The target is a bacterial 8-oxo-dGTP diphosphatase, an enzyme that breaks down an oxidized nucleotide before it can enter DNA. The binder's site spans several strands, their neighboring loops and a short stretch of helix.

Target sequence: MKRMKIATAAIISRNGKYLIAKRKVGGIVGGKWEFPGGKVDGDESPKGALARELNEELDINANVGEIFDEHVHRYSTGTIKCLAYKIDFFTGKIELKEHDELRWVFPREFDKIDFVGNDKPICKKIRKLYS

The starting design, a helical minibinder of 67 residues: SEEDRYIAELEELNYSAAEVYMENLLDVLKEQGKTKEQIQAFLRRAIRELENPKARAVARRALRKLQ

Modelled complex:
């Protein structure tokens, strides 16, 4: 029996700015922006998986807080639940391991940023907080 | 075709969702009786055709795991 698969995203804010990322693609610069995250493996909790992914990808130790947004998407291959969590705080210095670039951006800048499609609802929700 | 649909759906995904999608897709292809060679051929097509660099990276990783 297949279980619903879960993908996670981290909402990291600092001084009104939000951390966004662009992943490496064979050394090619460019592409779309996303919020950092990863899939939930095995029997991990979603919060545990997100903390692990932030440690592996960004070399930080994050305190994963409350859920910010949740969407369930049905695809031809199965259902994916996307969970976005607020990050209460983190320790460590961010390292670029899996990403070409990281950027701290104000919500008012989101309109000029080419986000991947399934992160756009998160962007809209953040923008509403400052409207 | 089914492959056209898979590529179109992958185009809209961030990295974490694309990872999950690919895991599900590989299971679907295996359940359909696709050989390793057929799955590799699809992944090479996806690497060639995906404009989404996050989904392309996921496809490259999946191909490497099948080597």

All structures and binding effects described here are computed predictions rather than measurements. Each design makes substitutions in the running best, which at first is the starting binder.

What happens on changing glutamate 9 to leucine and aspartate 27 to serine? Predicted binding is weaker. In helix 1, the binder's Glu9 lies against target Tyr75 and hydrogen bonds to target Ser76, while Asp27 in helix 2 only grazes target Lys5. The variant cannot be placed reliably, so its contacts are unknown. Losing the well-connected acid at position 9 is a plausible cause, though neither substitution is tested alone.

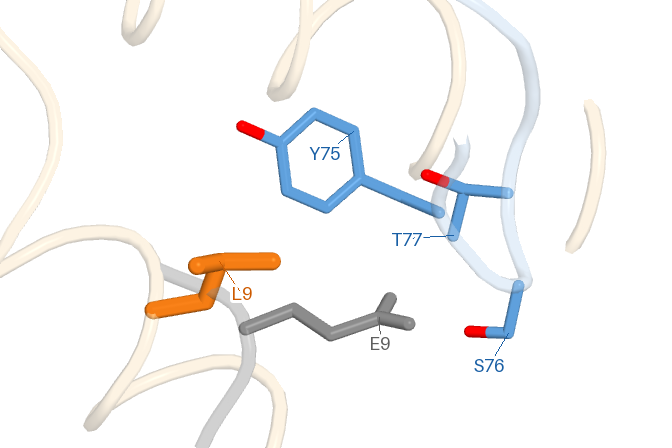
Glutamate 9 to leucine, with the old side chain in gray, the new one in orange, and target Tyr75, Ser76 and Thr77 in blue. The close-ups each come from a single predicted structure, whose polar contacts are dashed; the text counts only contacts that most of the models share.

How does glutamate 9 to phenylalanine fare alongside leucine 25 to methionine? Computed binding goes down, and no dependable structure emerges. A phenyl ring could in principle rest against target Tyr75, but it has neither glutamate's charge nor its polarity. The binder's Leu25 touches target Thr77 from helix 2, so its replacement may also contribute.

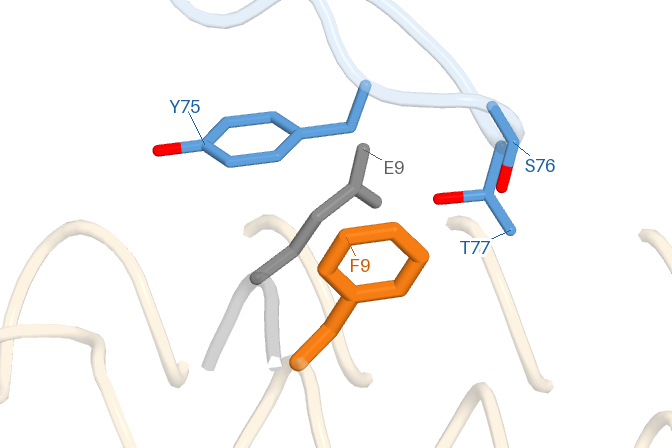
Glutamate 9 to phenylalanine, beside target Tyr75, Ser76 and Thr77.

What about glutamate 9 to glutamine with glutamate 23 to leucine? The modelled interaction gets weaker. Glutamine keeps glutamate's shape without its charge, and leucine cannot form the salt bridge that the binder's Glu23 makes with target Lys5. With the new arrangement uncertain, either lost acid could be responsible.

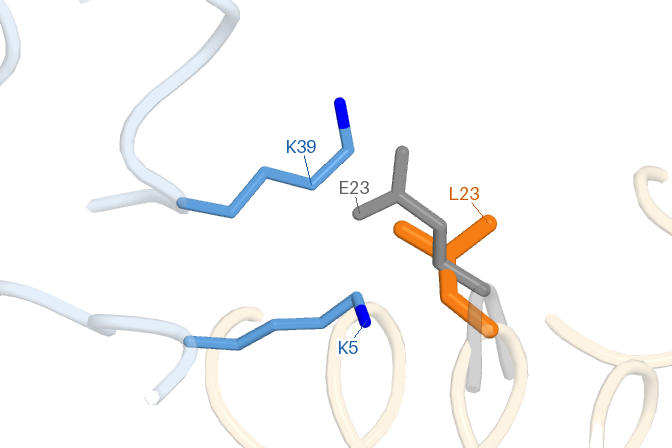
Glutamate 23 to leucine, near target Lys5 and Lys39.

What follows from glutamate 9 to aspartate and alanine 57 to isoleucine? Predicted binding is about the same, and neither is kept. The binder's shorter Asp9 still meets target Tyr75 but loses the hydrogen bonds to target Ser76. Binder Arg5 and Tyr21 also let go of that serine, and binder Leu13 leaves target Tyr75. In exchange, Ile57 in helix 4 reaches target Arg23 and Val25, and binder Asn24 and Val28 engage target Arg3. The gains may offset the losses, or the charge at position 9 may matter more than its hydrogen bonds.

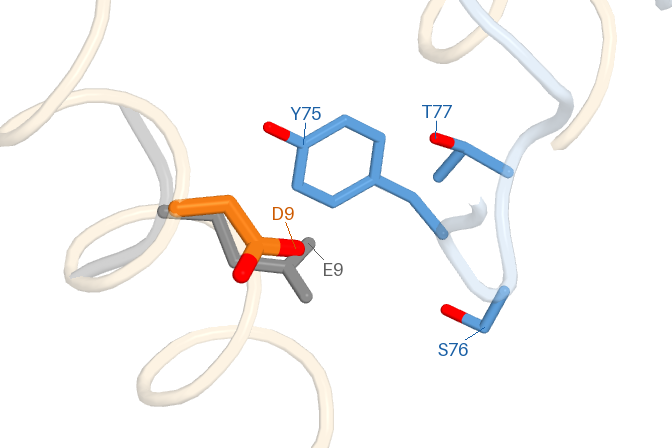
Glutamate 9 to aspartate, with target Tyr75, Ser76 and Thr77.

How does the binder respond to tyrosine 21 to leucine and alanine 57 to valine? The pair is expected to hurt. From helix 2, the binder's Tyr21 rests on target Tyr75, Thr77 and Ile80 and hydrogen bonds to target Ser76, whereas binder Ala57 has no lasting contact. Leucine probably covers this patch less well than a broad ring, although there is no trustworthy model to confirm it.

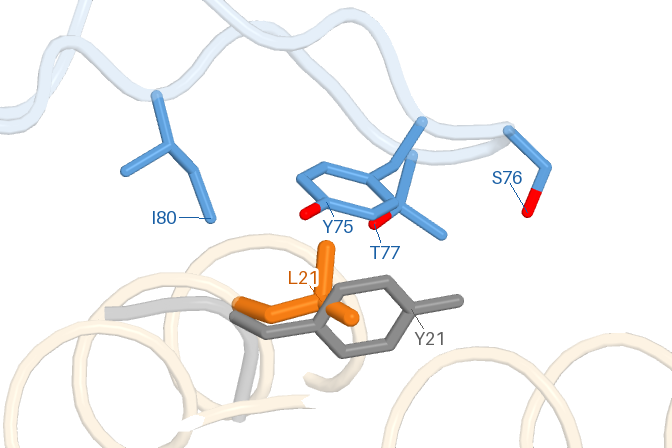
Tyrosine 21 to leucine, among target Tyr75, Ser76, Thr77 and Ile80.

What does tyrosine 21 to aspartate do alone? Computed binding goes down, and here the loss belongs to one position. The binder's placement is uncertain, but a short, charged side chain likely fills little of the ring's space and is costly to remove from water beside target Tyr75 and Ile80.

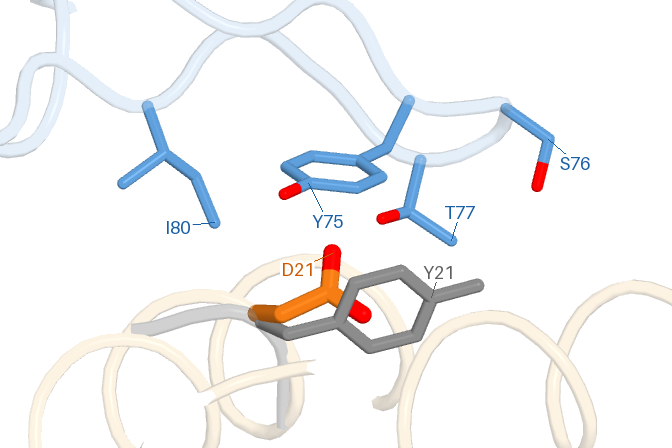
Tyrosine 21 to aspartate, overlaid on the earlier design's pose, with target Tyr75, Ser76, Thr77 and Ile80.

What comes of tyrosine 15 to proline and arginine 45 to lysine? Predicted binding is weaker, with no reliable view of the complex. At the start of helix 2, the binder's Tyr15 leans on target Arg23, and its backbone hydrogen bonds to target Glu34. Binder Arg45, in helix 3, has no steady partner on the target. Proline is the likelier cause, since it restricts the backbone and removes its amide hydrogen.

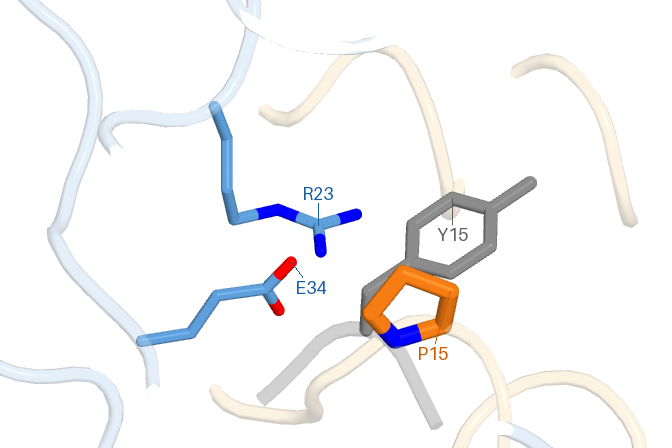
Tyrosine 15 to proline, beside target Arg23 and Glu34.

And arginine 5 to leucine with tyrosine 15 to alanine? The modelled interaction is essentially unchanged, so the starting design remains the running best. In helix 1, the binder's Leu5 touches target Ser76 as arginine does. Binder Ala15 gives up target Arg23 but retains the backbone hydrogen bond to target Glu34, suggesting that the ring at position 15 is dispensable.

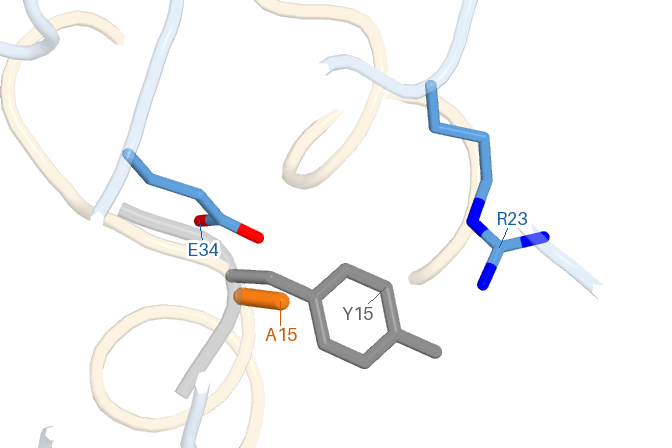
Tyrosine 15 to alanine, beside target Arg23 and Glu34.

What is the effect of serine 16 to threonine and asparagine 24 to glutamine, both in helix 2? Computed binding goes up, and both enter the running best. The binder's Thr16 trades a hydrogen bond to the backbone of target Thr8 for one to target Gly38 and, with an extra methyl group, adds packing against target Ala7 and Lys39.

Where binder Asn24 only touches target Thr77, the longer Gln24 hydrogen bonds to it and to the backbones of target Arg3 and Thr79, while also lying against target Lys5 and Gly78. Elsewhere, binder Glu19 no longer sits close to the like-charged target Glu53, and binder Tyr21 loses its hydrogen bond to target Ser76. Glutamine's reach is an appealing explanation, but the two substitutions cannot be credited separately.

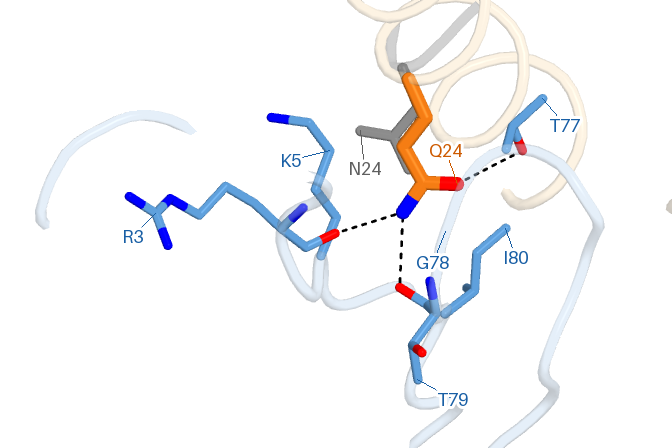
Asparagine 24 to glutamine, with target Arg3, Lys5, Thr77, Gly78, Thr79 and Ile80.

How do glutamate 9 to methionine and valine 28 to histidine affect this running best? They are expected to hurt, and the complex is not modelled with confidence. Methionine removes the acid beside target Tyr75 and Ser76, while histidine puts a larger, polar ring where the binder's Val28 meets target Thr77. The result fits a preference for negative charge at position 9 without proving it.

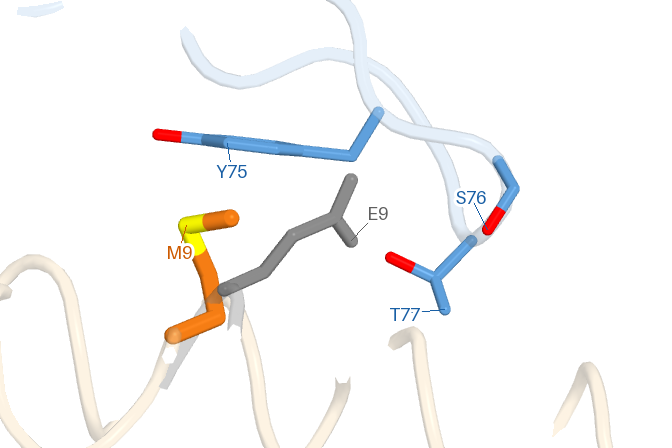
Glutamate 9 to methionine, near target Tyr75, Ser76 and Thr77.

What happens with leucine 13 to serine and arginine 56 to lysine? Predicted binding is much weaker. The binder's Leu13, in the loop after helix 1, lies against target Tyr75, and its Arg56 touches target Ile28 from helix 4. Small, polar serine probably strips hydrophobic cover from the target's tyrosine, but the new contacts are unknown and lysine may share the blame.

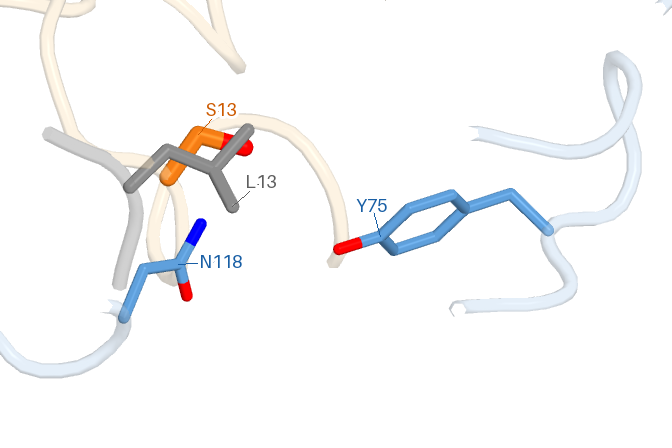
Leucine 13 to serine, with target Tyr75 and Asn118.

Where do asparagine 14 to histidine and leucine 25 to phenylalanine lead? Computed binding goes down sharply. The binder's loop residue Asn14 fits against target Glu34, Val116 and Asp119, hydrogen bonding to the last and, through its backbone, to target Asn118. Binder Leu25 rests on target Thr77. Either new ring might crowd its neighbors, though the prediction is too uncertain to show this.

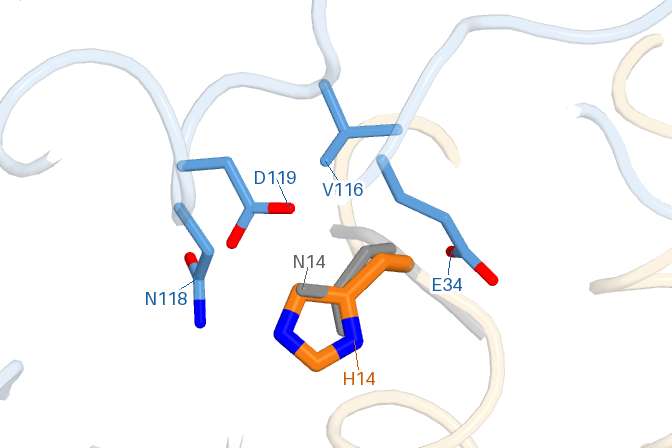
Asparagine 14 to histidine, among target Glu34, Val116, Asn118 and Asp119.

What about asparagine 14 to serine with lysine 54 to tyrosine? The modelled interaction gets stronger, and both are carried forward. The binder's Ser14 gives up target Asp119 but keeps its other partners. In helix 4, binder Tyr54 preserves lysine's contacts with target Val25, Val116 and the Lys32 backbone, though not with target Glu34. It adds packing against target Arg23, Gly31 and Lys32, plus a hydrogen bond to the Arg23 backbone. Meanwhile, binder Gln24 loses its bond to target Arg3. A neutral ring with a hydroxyl may suit these basic neighbors better than lysine does, but serine's share is unknown.

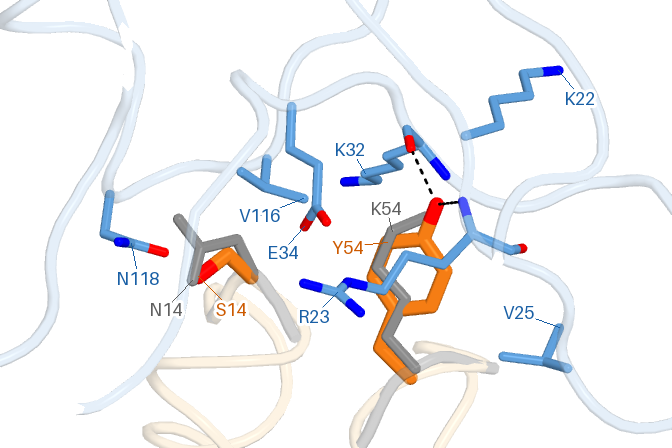
Lysine 54 to tyrosine and asparagine 14 to serine, with target Lys22, Arg23, Val25, Lys32, Glu34, Val116 and Asn118.

What does alanine 17 to phenylalanine do alone? Predicted binding is much stronger, making this design the running best. In helix 2, the binder's Ala17 scarcely reaches target Ile80 and Asn118. Phe17 packs against both, as well as target Ala7, His73, Tyr75 and Cys82. The ring appears to fill a largely hydrophobic pocket that a methyl group leaves empty.

Nearby, binder Glu12 exchanges a backbone hydrogen bond with target Asn118 for a salt bridge to target Lys32, and binder Gln24 regains target Arg3. The gain comes even though binder Tyr15 loses its bond to target Glu34 and binder Thr16 leaves target Ala7.

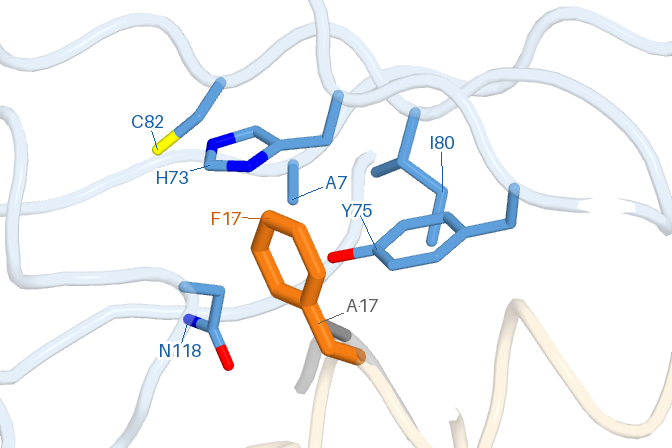
Alanine 17 to phenylalanine, among target Ala7, His73, Tyr75, Ile80, Cys82 and Asn118.

How do glutamate 11 to glutamine and glutamate 31 to methionine compare? Computed binding holds about level, and neither is adopted. Binder position 11, in helix 1, only brushes target Lys32 either way. In helix 2, Met31 forfeits a salt bridge to target Arg3, which also loses contact with binder Val28. That bridge seems to contribute little, as is common for charge pairs exposed to water.

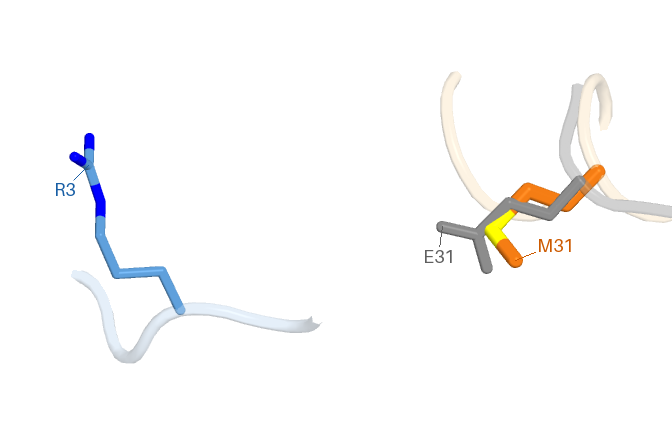
Glutamate 31 to methionine, near target Arg3.

What results from glutamate 9 to leucine with tyrosine 21 to histidine? The modelled interaction gets far weaker. The binder's Leu9 still touches target Tyr75 but loses all contact with target Ser76. Binder His21 also keeps Tyr75, and hydrogen bonds to target Thr77 instead of packing against it. Binder Arg5 leaves target Ser76, binder Gln24 loses its bond to Thr77, and binder Val28 leaves target Arg3. Together, the substitutions appear to loosen the fit along this target loop.

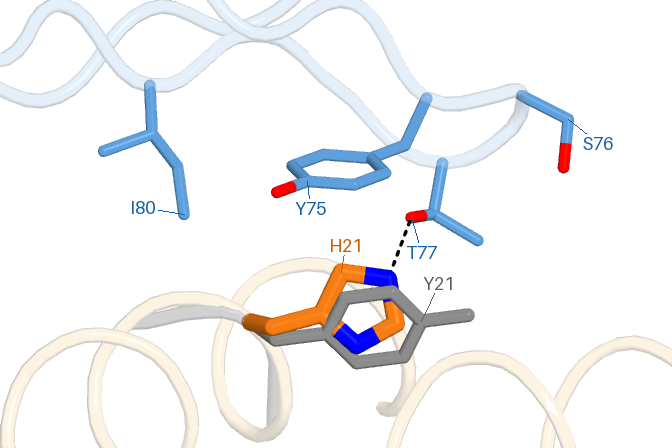
Tyrosine 21 to histidine, with target Tyr75, Ser76, Thr77 and Ile80.

How does tyrosine 21 to serine fare with valine 28 to glutamine? This pair is expected to hurt. The binder's Ser21 hydrogen bonds to target Thr77 but no longer covers target Tyr75. Binder Gln28 swaps packing against target Arg3 and Thr77 for a hydrogen bond to target Lys2. Binder Gln24 loses its bonds to Arg3 and Thr77, and binder Glu31 its salt bridge. The new polar contacts apparently do not repay these losses.

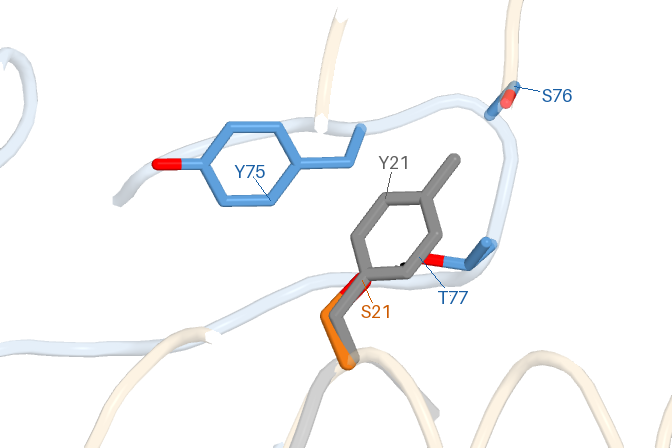
Tyrosine 21 to serine, beside target Tyr75, Ser76 and Thr77.

The overall best design combines serine 16 to threonine, asparagine 24 to glutamine, asparagine 14 to serine, lysine 54 to tyrosine and alanine 17 to phenylalanine. Its interface is modelled with confidence, and its predicted binding is much stronger than the starting design's.

Final sequence: SEEDRYIAELEELSYTFAEVYMEQLLDVLKEQGKTKEQIQAFLRRAIRELENPYARAVARRALRKLQ

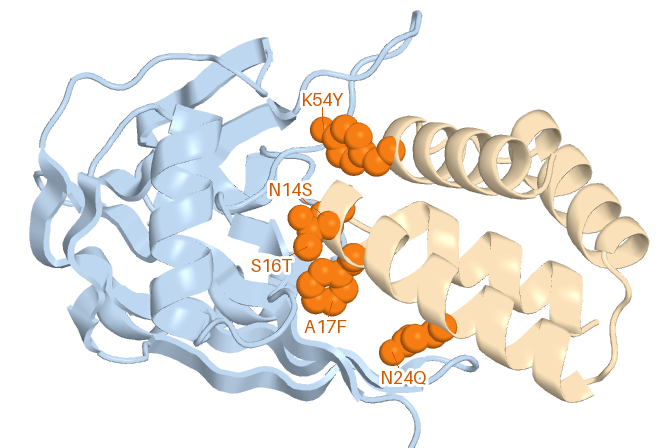
The whole final complex, with the target in pale blue, the binder in pale orange and side chains that differ from the start as orange spheres.

Against this target, the predictions most clearly favor a large hydrophobic ring at binder position 17, in the pocket around target His73, Tyr75, Ile80 and Cys82. They also favor keeping binder Tyr21 against target Tyr75 and Thr77. On the less direct evidence of paired substitutions, they favor a binder with an acid at 9, leucine at 13, a small polar residue at 14, threonine at 16, and glutamine at 24 and tyrosine at 54 to reach the target's backbone. Binder positions 5, 11 and 31 appear more tolerant, as does 15 when given alanine. The predictions argue against shrinking position 21 and, more tentatively, against removing the charge at 9, or placing serine at 13, proline at 15 or rings at 14 and 25 together.